Design review of an antibody Fv against a cold-shock protein

This site on a cold-shock protein from Pseudomonadota poses a mixed chemical problem. Aromatic rings lie exposed across its strands, bordered by lysines and an acidic loop, so a binder has to cover a greasy surface while accommodating charges of both signs. Nothing here is measured in a lab: a model predicts the structures, and its rating of the interface decides each outcome.

Target sequence: MPVGTVKFFNADKGYGFIAPDGGGEDSFVHISAVQAAGMQTLNKEQRLSYEVETGRNGKKSATNLESA

Starting design: VH: QVQLVESGGGVVRPGRSLRLSCAASGFTFSLYDMNWVRQAPGKGLEWVAYINKDGSETYYRDSVKGRFTISRDDSKNTLYLQMNSLRTEDTAVYYCAREYLFALGVGQRIGILDVWGLGTTVTVSS VL: DIVMTQSPLSLSVTPGEPASISCRSSQSLLEENGVESLDWYLQKPGHSPQLLIYLGFARASGVPDRFSGSGSGTEYTLKISRVEAEDVGVYYCMQLFQYPATFGQGTKLEIK

Modelled complex:
Amino acid sequence: MPVGTVKFFNADKGYGFIAPDGGGEDSFVHISAVQAAGMQTLNKEQRLSYEVETGRNGKKSATNLESA
Amino acid sequence: QVQLVESGGGVVRPGRSLRLSCAASGFTFSLYDMNWVRQAPGKGLEWVAYINKDGSETYYRDSVKGRFTISRDDSKNTLYLQMNSLRTEDTAVYYCAREYLFALGVGQRIGILDVWGLGTTVTVSS
Amino acid sequence: DIVMTQSPLSLSVTPGEPASISCRSSQSLLEENGVESLDWYLQKPGHSPQLLIYLGFARASGVPDRFSGSGSGTEYTLKISRVEAEDVGVYYCMQLFQYPATFGQGTKLEIK
């Protein structure tokens, strides 16, 4: 399970990015995944564990968010 | 301290060649796409060339295509721009820039030029 | 090619007053996840460019909150709520939505 830090989250636009520990590509997170985890938004510098899923259209996103 | 330092600029006559180098430090160079951007004296910024992290994909602005070659050597943490058949309109400060990539699926590219080098000056004149 | 058009090309601003710079793209920079591929750079006199705002709105590290970006699709705006002397330089919008990557013409900001 990757662990990372929220780079930003914009609730008005409905998305943000999580920077993985150890570097590499930031992970896209949609507001629907935030709501599915029982949260209303994410805060900059918030620590999370998550999974990265690739959808049928090839889009990657962070899912199964938990506080870390 | 992420840093990019260009070198290899100079004064040359039209038709000659130069090879620019960009030394990278403070980050894992092999994980990032790289770009060259230039700026003619008193003018705006102009993108020149792109190379992806594994070197399999390159793009060039039309005015340099066929004359310039972007390449990288990850074992030396170095980006290169080979500039052949130089013209006076190639006179500029040349910057290398690191492209930070946001993980999305296939399709449109989402990158930003988050780290820029100090620049190296190329002057092409008779 | 995506054409990036900035306006105005030059600004002269009294310190403490706001400034606004517009950038229009010849085609949409919005990808299907809702991410805007529009970035703003500042080149201070004698320096290399530095990233200021990315993805249309997000401030780069160390950028004061008096800088903000907004817009969508083909129309983007950079705002400075209170201009300070250190803000002088040339501001560029840029797209990396598709190659060739392209910049706006630049907007020179001066203090009067």

Numbering runs sequentially along each chain, not by an antibody scheme. Binder residues are marked VH or VL, and all others belong to the target. Each round mutates the reference, meaning the best design so far, and is compared with it.

At the start, CDR-H3 reaches from the acidic E25 and D26 across F17 and F28 to the backbone of G58. CDR-L1 meets Y15, F28 and K59, while CDR-L2 gathers around F8.

Round 1. VH G105Y + VH V106P + VL N33D ranks about level with the reference and is not kept. The CDR-L1 aspartate stays on F28 and adds a salt bridge to K59, which the new CDR-H3 tyrosine also contacts. Proline rests against G58 without the backbone hydrogen bond that valine makes, and VH K53 loses its salt bridge to E25. Gains and losses may cancel.

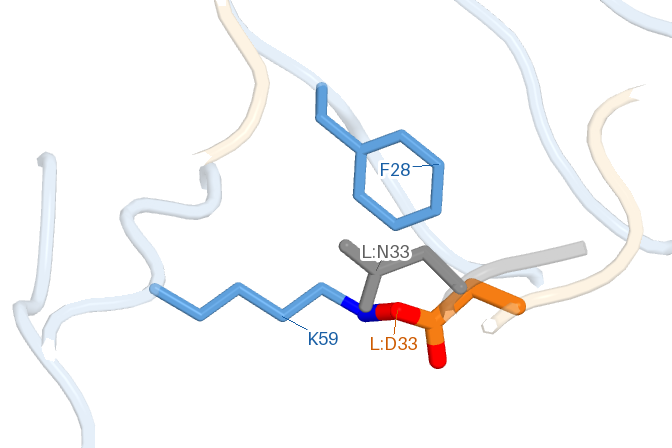
VL N33D beside target F28 and K59, with the old side chain in gray, the new one in orange and target residues in blue. Dashes in these pictures mark polar contacts in a single prediction; the text follows the consensus of the predictions, so the two can differ.

Round 2. VH A103K + VL E32K scores below the reference. Beforehand, VH A103 lies against E25 and shares a backbone hydrogen bond with D26, while VL E32 pairs with K59. The mutant cannot be placed reliably, so its contacts are unknown. Repulsion between VL K32 and K59 is a plausible cause, though the mutations are not separated.

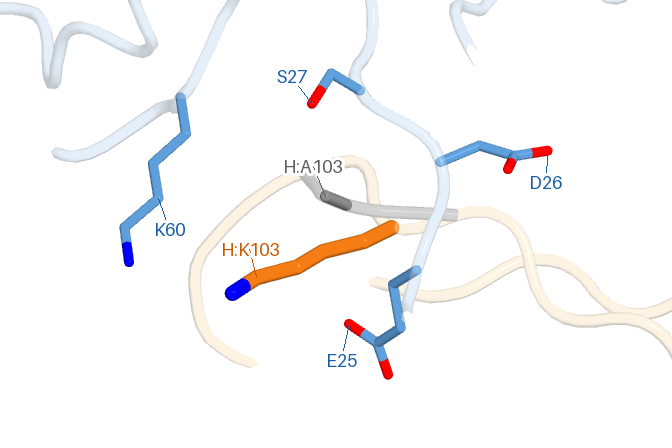
VH A103K with target E25, D26, S27 and K60.

Round 3. VL L55V is predicted to be neutral, and leucine stays. This CDR-L2 leucine touches both F8 and F17, whereas the shorter valine reaches only F8. Its contact with F17 therefore seems dispensable.

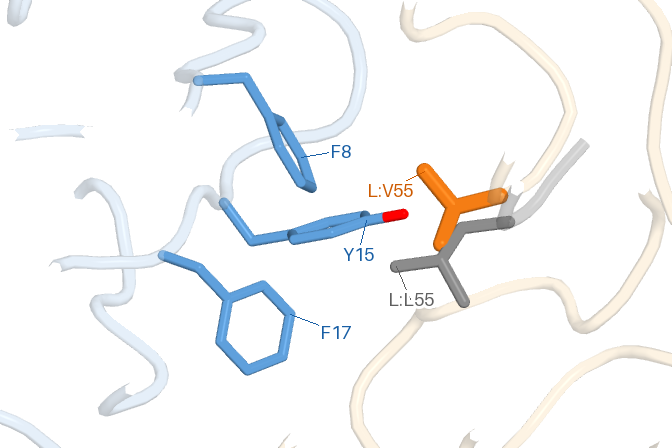
VL L55V near target F8, Y15 and F17.

Round 4. VL N33Y is a poorer predicted binder. Asparagine at this CDR-L1 position sits against F28, and with tyrosine no dependable model of the complex emerges. An aromatic neighbor does not guarantee room for another ring, and this one may be too long or rigid to fit.

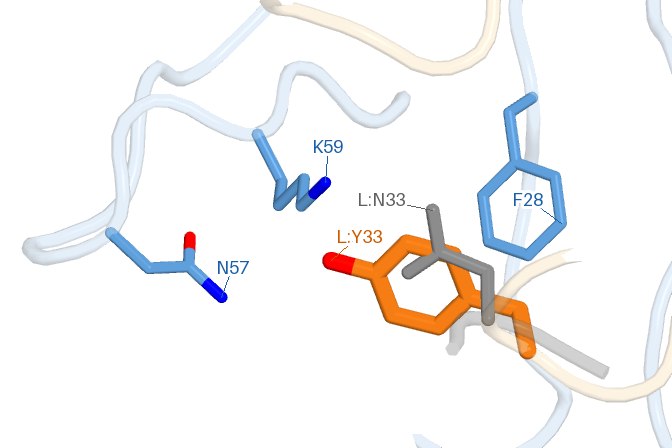
VL N33Y with target F28, N57 and K59.

Round 5. VH F102I + VH G105S + VL F57N is computed to be unfavorable. In the reference, VH F102 contacts K7, F17 and D26, VL F57 covers F8, N10 and K13, and VH G105 only skims G58 to K60. The mutant's placement is uncertain. Removing two well-engaged rings is a likely cost, but no single mutation can be blamed.

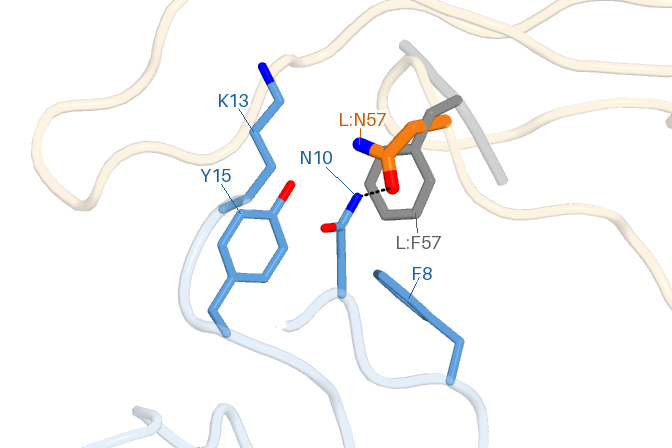
VL F57N facing target F8, N10, K13 and Y15.

Round 6. VH Y100H + VH F102I + VL N33L ranks worse. It replaces the tyrosine that hydrogen-bonds to D26, the phenylalanine on F17 and the asparagine on F28, and again yields no trustworthy structure. Sharing VH F102I with round 5 casts suspicion on the loss of that ring without proving it responsible.

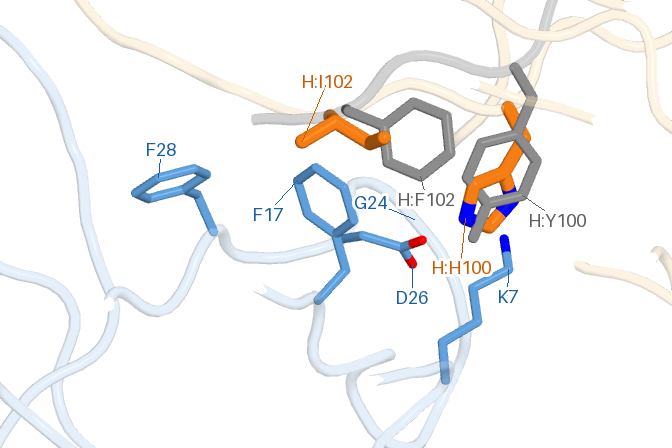
VH Y100H + VH F102I among target K7, F17, G24, D26 and F28.

Round 7. VH A103N scores above the reference and replaces it. Alanine offers E25 only a nonpolar contact, while asparagine stays against it and adds a hydrogen bond. The backbone bond from this position to D26 drops out, as does the VH K53 salt bridge, and VH V106 settles onto G58. A neutral hydrogen-bond donor appears to suit the acidic loop.

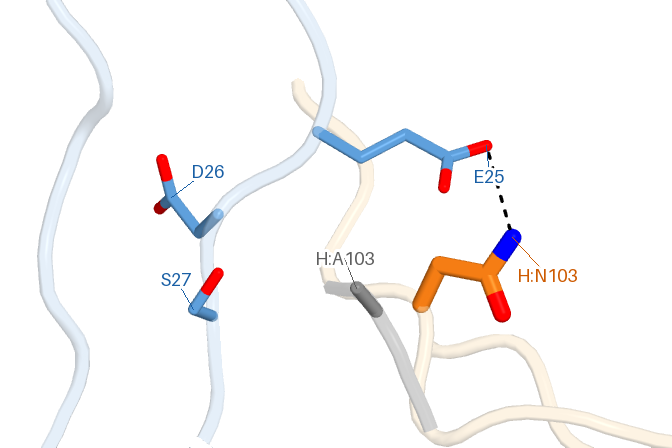
VH A103N next to target E25, D26 and S27.

Round 8. VH Q108D + VL A58V is predicted to be beneficial, and both mutations carry forward. In CDR-H3, a glutamine that hardly reaches K59 becomes an aspartate that forms a salt bridge with it. In CDR-L2, valine turns a glancing contact with F8 into real packing. VH L104 also gains a backbone hydrogen bond to K60. Charge pairing, better coverage of the ring or both could account for the gain.

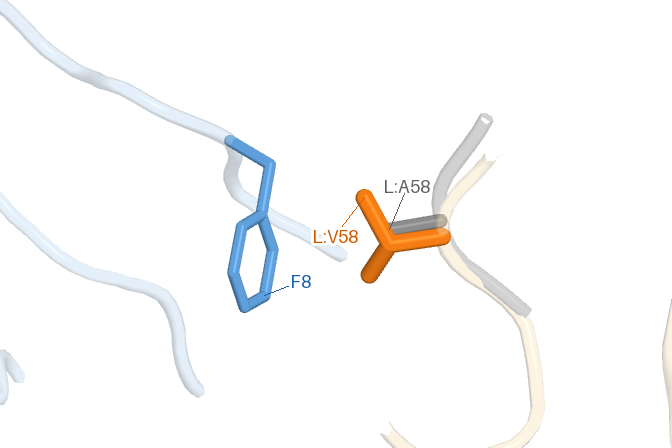
VL A58V beside target F8.

Round 9. VH L104E + VL L55V is predicted to be deleterious. VH L104 lies across F17 and F28 and bonds to the K60 backbone; glutamate gives all this up and merely brushes K59 and K60. VL V55 retains little contact with F8. Since VL L55V alone is neutral on the earlier reference, the likelier cause is putting a charge where leucine covers two rings.

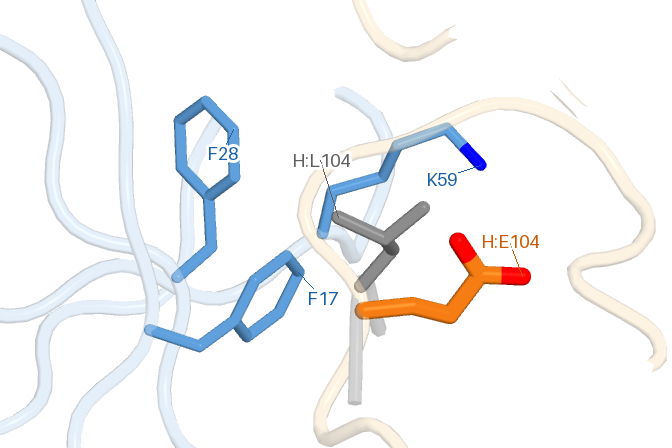
VH L104E with target F17, F28 and K59.

Round 10. VH K53E + VH Y100W gives a poorer predicted binder. VH K53 in CDR-H2 pairs with E25 again in the current reference, whereas glutamate finds no lasting partner. Tryptophan preserves the tyrosine's contacts with K7 and D26, hydrogen bond included, but the binder shifts and VL E32 loses K59. Repulsion from E25 or the larger ring could drive that movement.

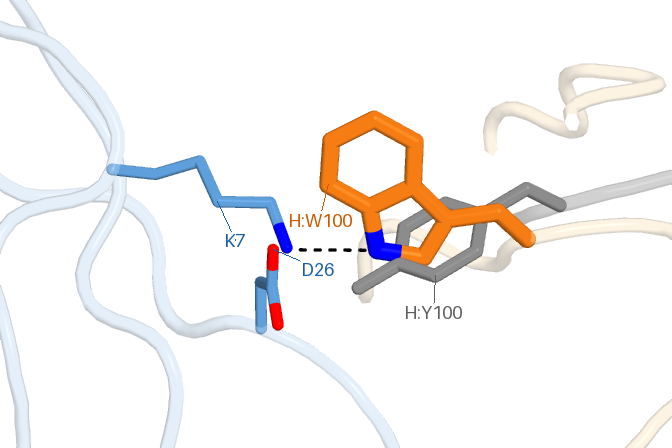
VH Y100W alongside target K7 and D26.

Round 11. VL F57H scores about the same as the reference, which stands. Histidine keeps the contacts with F8, N10 and K13, and exchanges packing against Y15 for hydrogen bonds to N10 and Y15. This partly polar patch seems to accept a smaller polar ring, with the new bonds perhaps offsetting the lost surface.

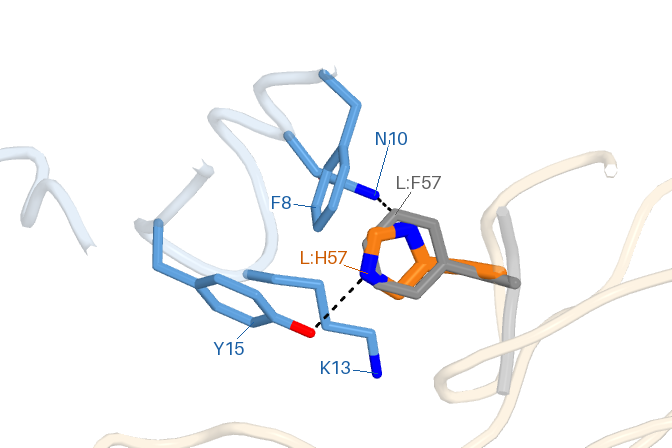
VL F57H amid target F8, N10, K13 and Y15.

Round 12. VL N33L + VL S37A ranks better and becomes the reference. Leucine holds the contact with F28 and extends to K59, plausibly because a flexible nonpolar side chain suits both a ring and the hydrocarbon stem of lysine. VL position 37 has no consistent target contact before or after. Leucine offers the visible explanation, but an indirect effect of alanine on CDR-L1 remains possible.

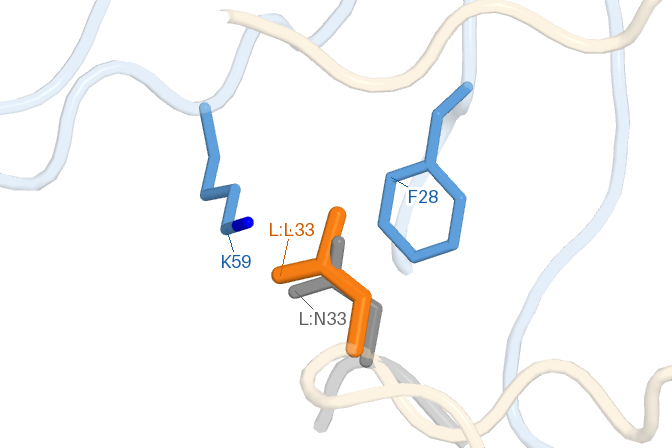
VL N33L with target F28 and K59.

Round 13. VL G34Y + VL V35N scores far below the reference. In place of a glycine that grazes Y15, tyrosine contacts Y15, F28 and H30 and hydrogen-bonds to H30. Asparagine bonds to Y15 but lacks the valine's contact with F28, and VL L33 comes away from both F28 and K59. The new contacts apparently cost more in established CDR-L1 packing than they return.

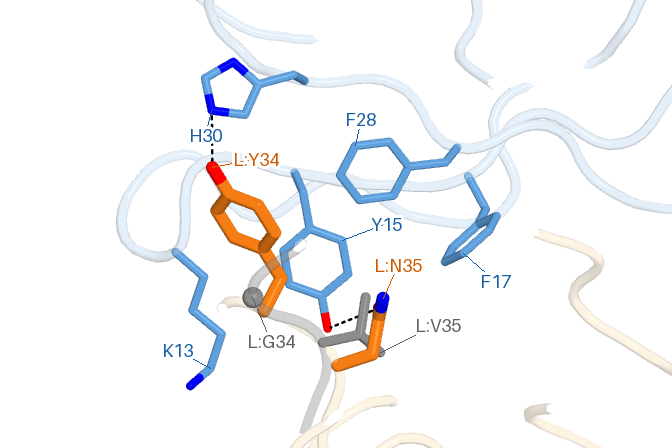
VL G34Y + VL V35N near target K13, Y15, F17, F28 and H30.

Round 14. VL A101G is computed to be neutral and is not adopted. Neither residue at this CDR-L3 position engages the target steadily, which fits the outcome, although VL F57 loses its contact with Y15.

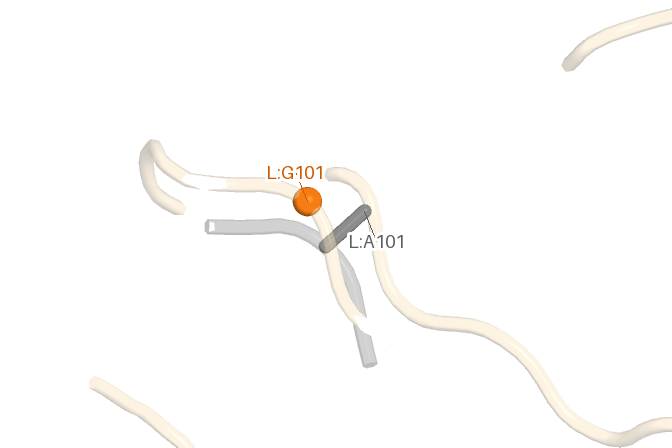
VL A101G, with no target residue near enough to be drawn.

Round 15. VL E32Y is computed to be unfavorable. Tyrosine still lies against K59 but cannot form the glutamate's salt bridge. Neighboring VL E31 takes up a bridge to that lysine, evidently without making up the difference. Together with round 2, this suggests that negative charge matters at VL position 32 itself.

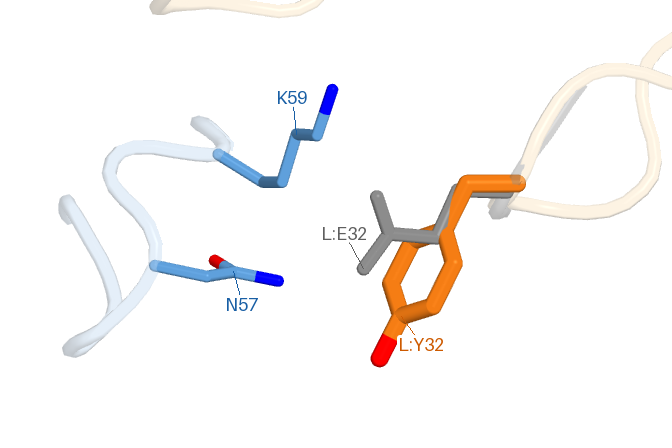
VL E32Y beside target N57 and K59.

Round 16. VL L55I ranks worse than the reference. Isoleucine retains the leucine's contact with F8 and adds Y15, while VL E31 gains a salt bridge to K59. These contacts do not explain the decline, and branching near the backbone is not a sufficient reason either, given the neutral valine in round 3.

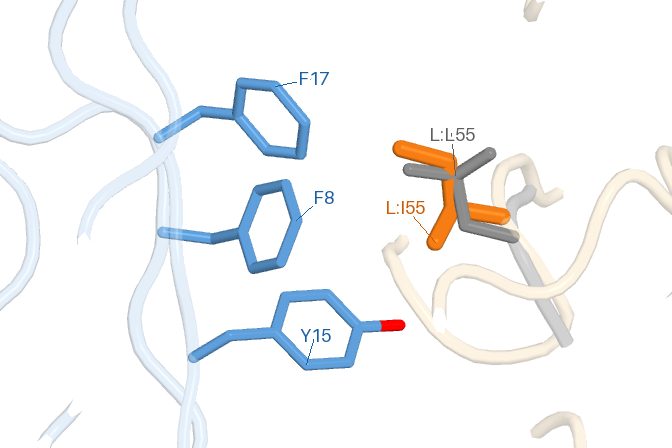
VL L55I among target F8, Y15 and F17.

Round 17. VH E99L + VH V106I + VL F57W is a better predicted binder, and all three are retained. Tryptophan keeps the phenylalanine's partners, extends to F9 and hydrogen-bonds to Y15, combining a broad ring with a polar group. Isoleucine preserves the backbone bond to G58 and adds packing there. VH position 99 has no steady target contact in either form. VH F102 trades K7 for F8. The share of each mutation is unresolved.

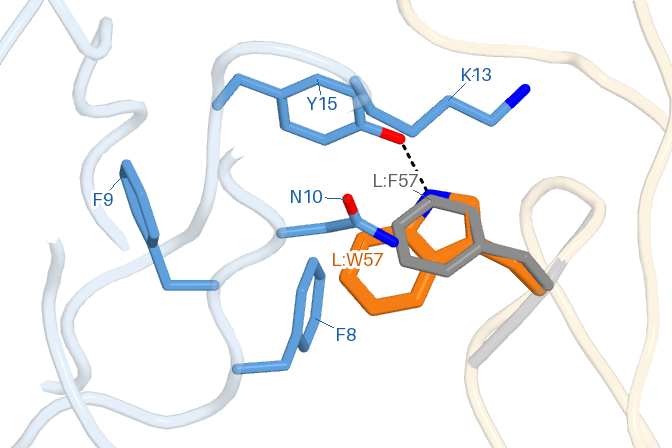
VL F57W with target F8, F9, N10, K13 and Y15.

Round 18. VH D108N + VL Y54W ranks far worse. Asparagine resembles aspartate in shape but lacks its charge, and it loses the salt bridge and most of the contact with K59. The framework tryptophan adds K7 to the tyrosine's contact with F8. Meanwhile VH F102 leaves F8, VL W57 leaves F9 and VL E36 loses a salt bridge to K13. Both the missing charge and crowding near F8 may contribute.

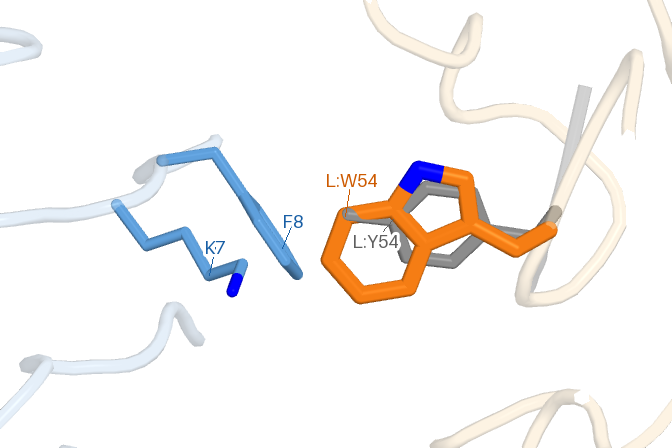
VL Y54W next to target K7 and F8.

The best design is the one from round 17, which ranks far better than the start. It carries E99L + A103N + V106I + Q108D in VH and N33L + S37A + F57W + A58V in VL, and its interface is predicted with confidence.

Final design: VH: QVQLVESGGGVVRPGRSLRLSCAASGFTFSLYDMNWVRQAPGKGLEWVAYINKDGSETYYRDSVKGRFTISRDDSKNTLYLQMNSLRTEDTAVYYCARLYLFNLGIGDRIGILDVWGLGTTVTVSS VL: DIVMTQSPLSLSVTPGEPASISCRSSQSLLEELGVEALDWYLQKPGHSPQLLIYLGWVRASGVPDRFSGSGSGTEYTLKISRVEAEDVGVYYCMQLFQYPATFGQGTKLEIK

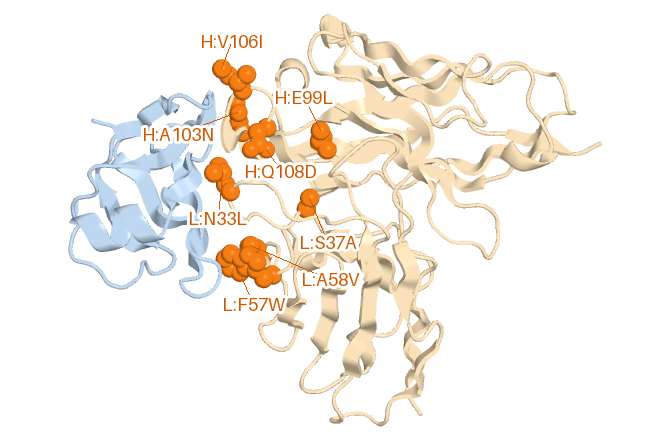
The whole final complex, with the target in pale blue, the binder in pale orange and side chains that differ from the start as orange spheres.

The predictions favor nonpolar coverage of the target's exposed rings. VH F102 and VH L104 span F8, F17 and F28, while aliphatic VL L33 and VL V35 cover F28 and Y15 between them. VL Y54, VL L55 and VL V58 surround F8. A ring suits VL position 57, where tryptophan reaches furthest and also bonds to Y15. Several of these residues are tested only in combination, so their individual value is inferred.

Around that center, the predictions favor matched polar partners: acids at VH 108 and VL 32 for K59, asparagine at VH 103 for E25, and tyrosine at VH 100 for K7 and D26. The final model also pairs VL E36 with K13 and ties the backbone of VH L104 and VH I106 to K60 and G58.

They disfavor removing or reversing the charges facing K59, placing an acid opposite E25, putting polar residues at VH 104 or VL 35, and giving up the ring at VH 102. Tyrosine at VL 33 or VL 34, tryptophan at VL 54 and isoleucine at VL 55 also appear only in poorer predicted binders. Extra contacts seem worthwhile mainly when the packing on the aromatic center and the salt bridges to K59 survive.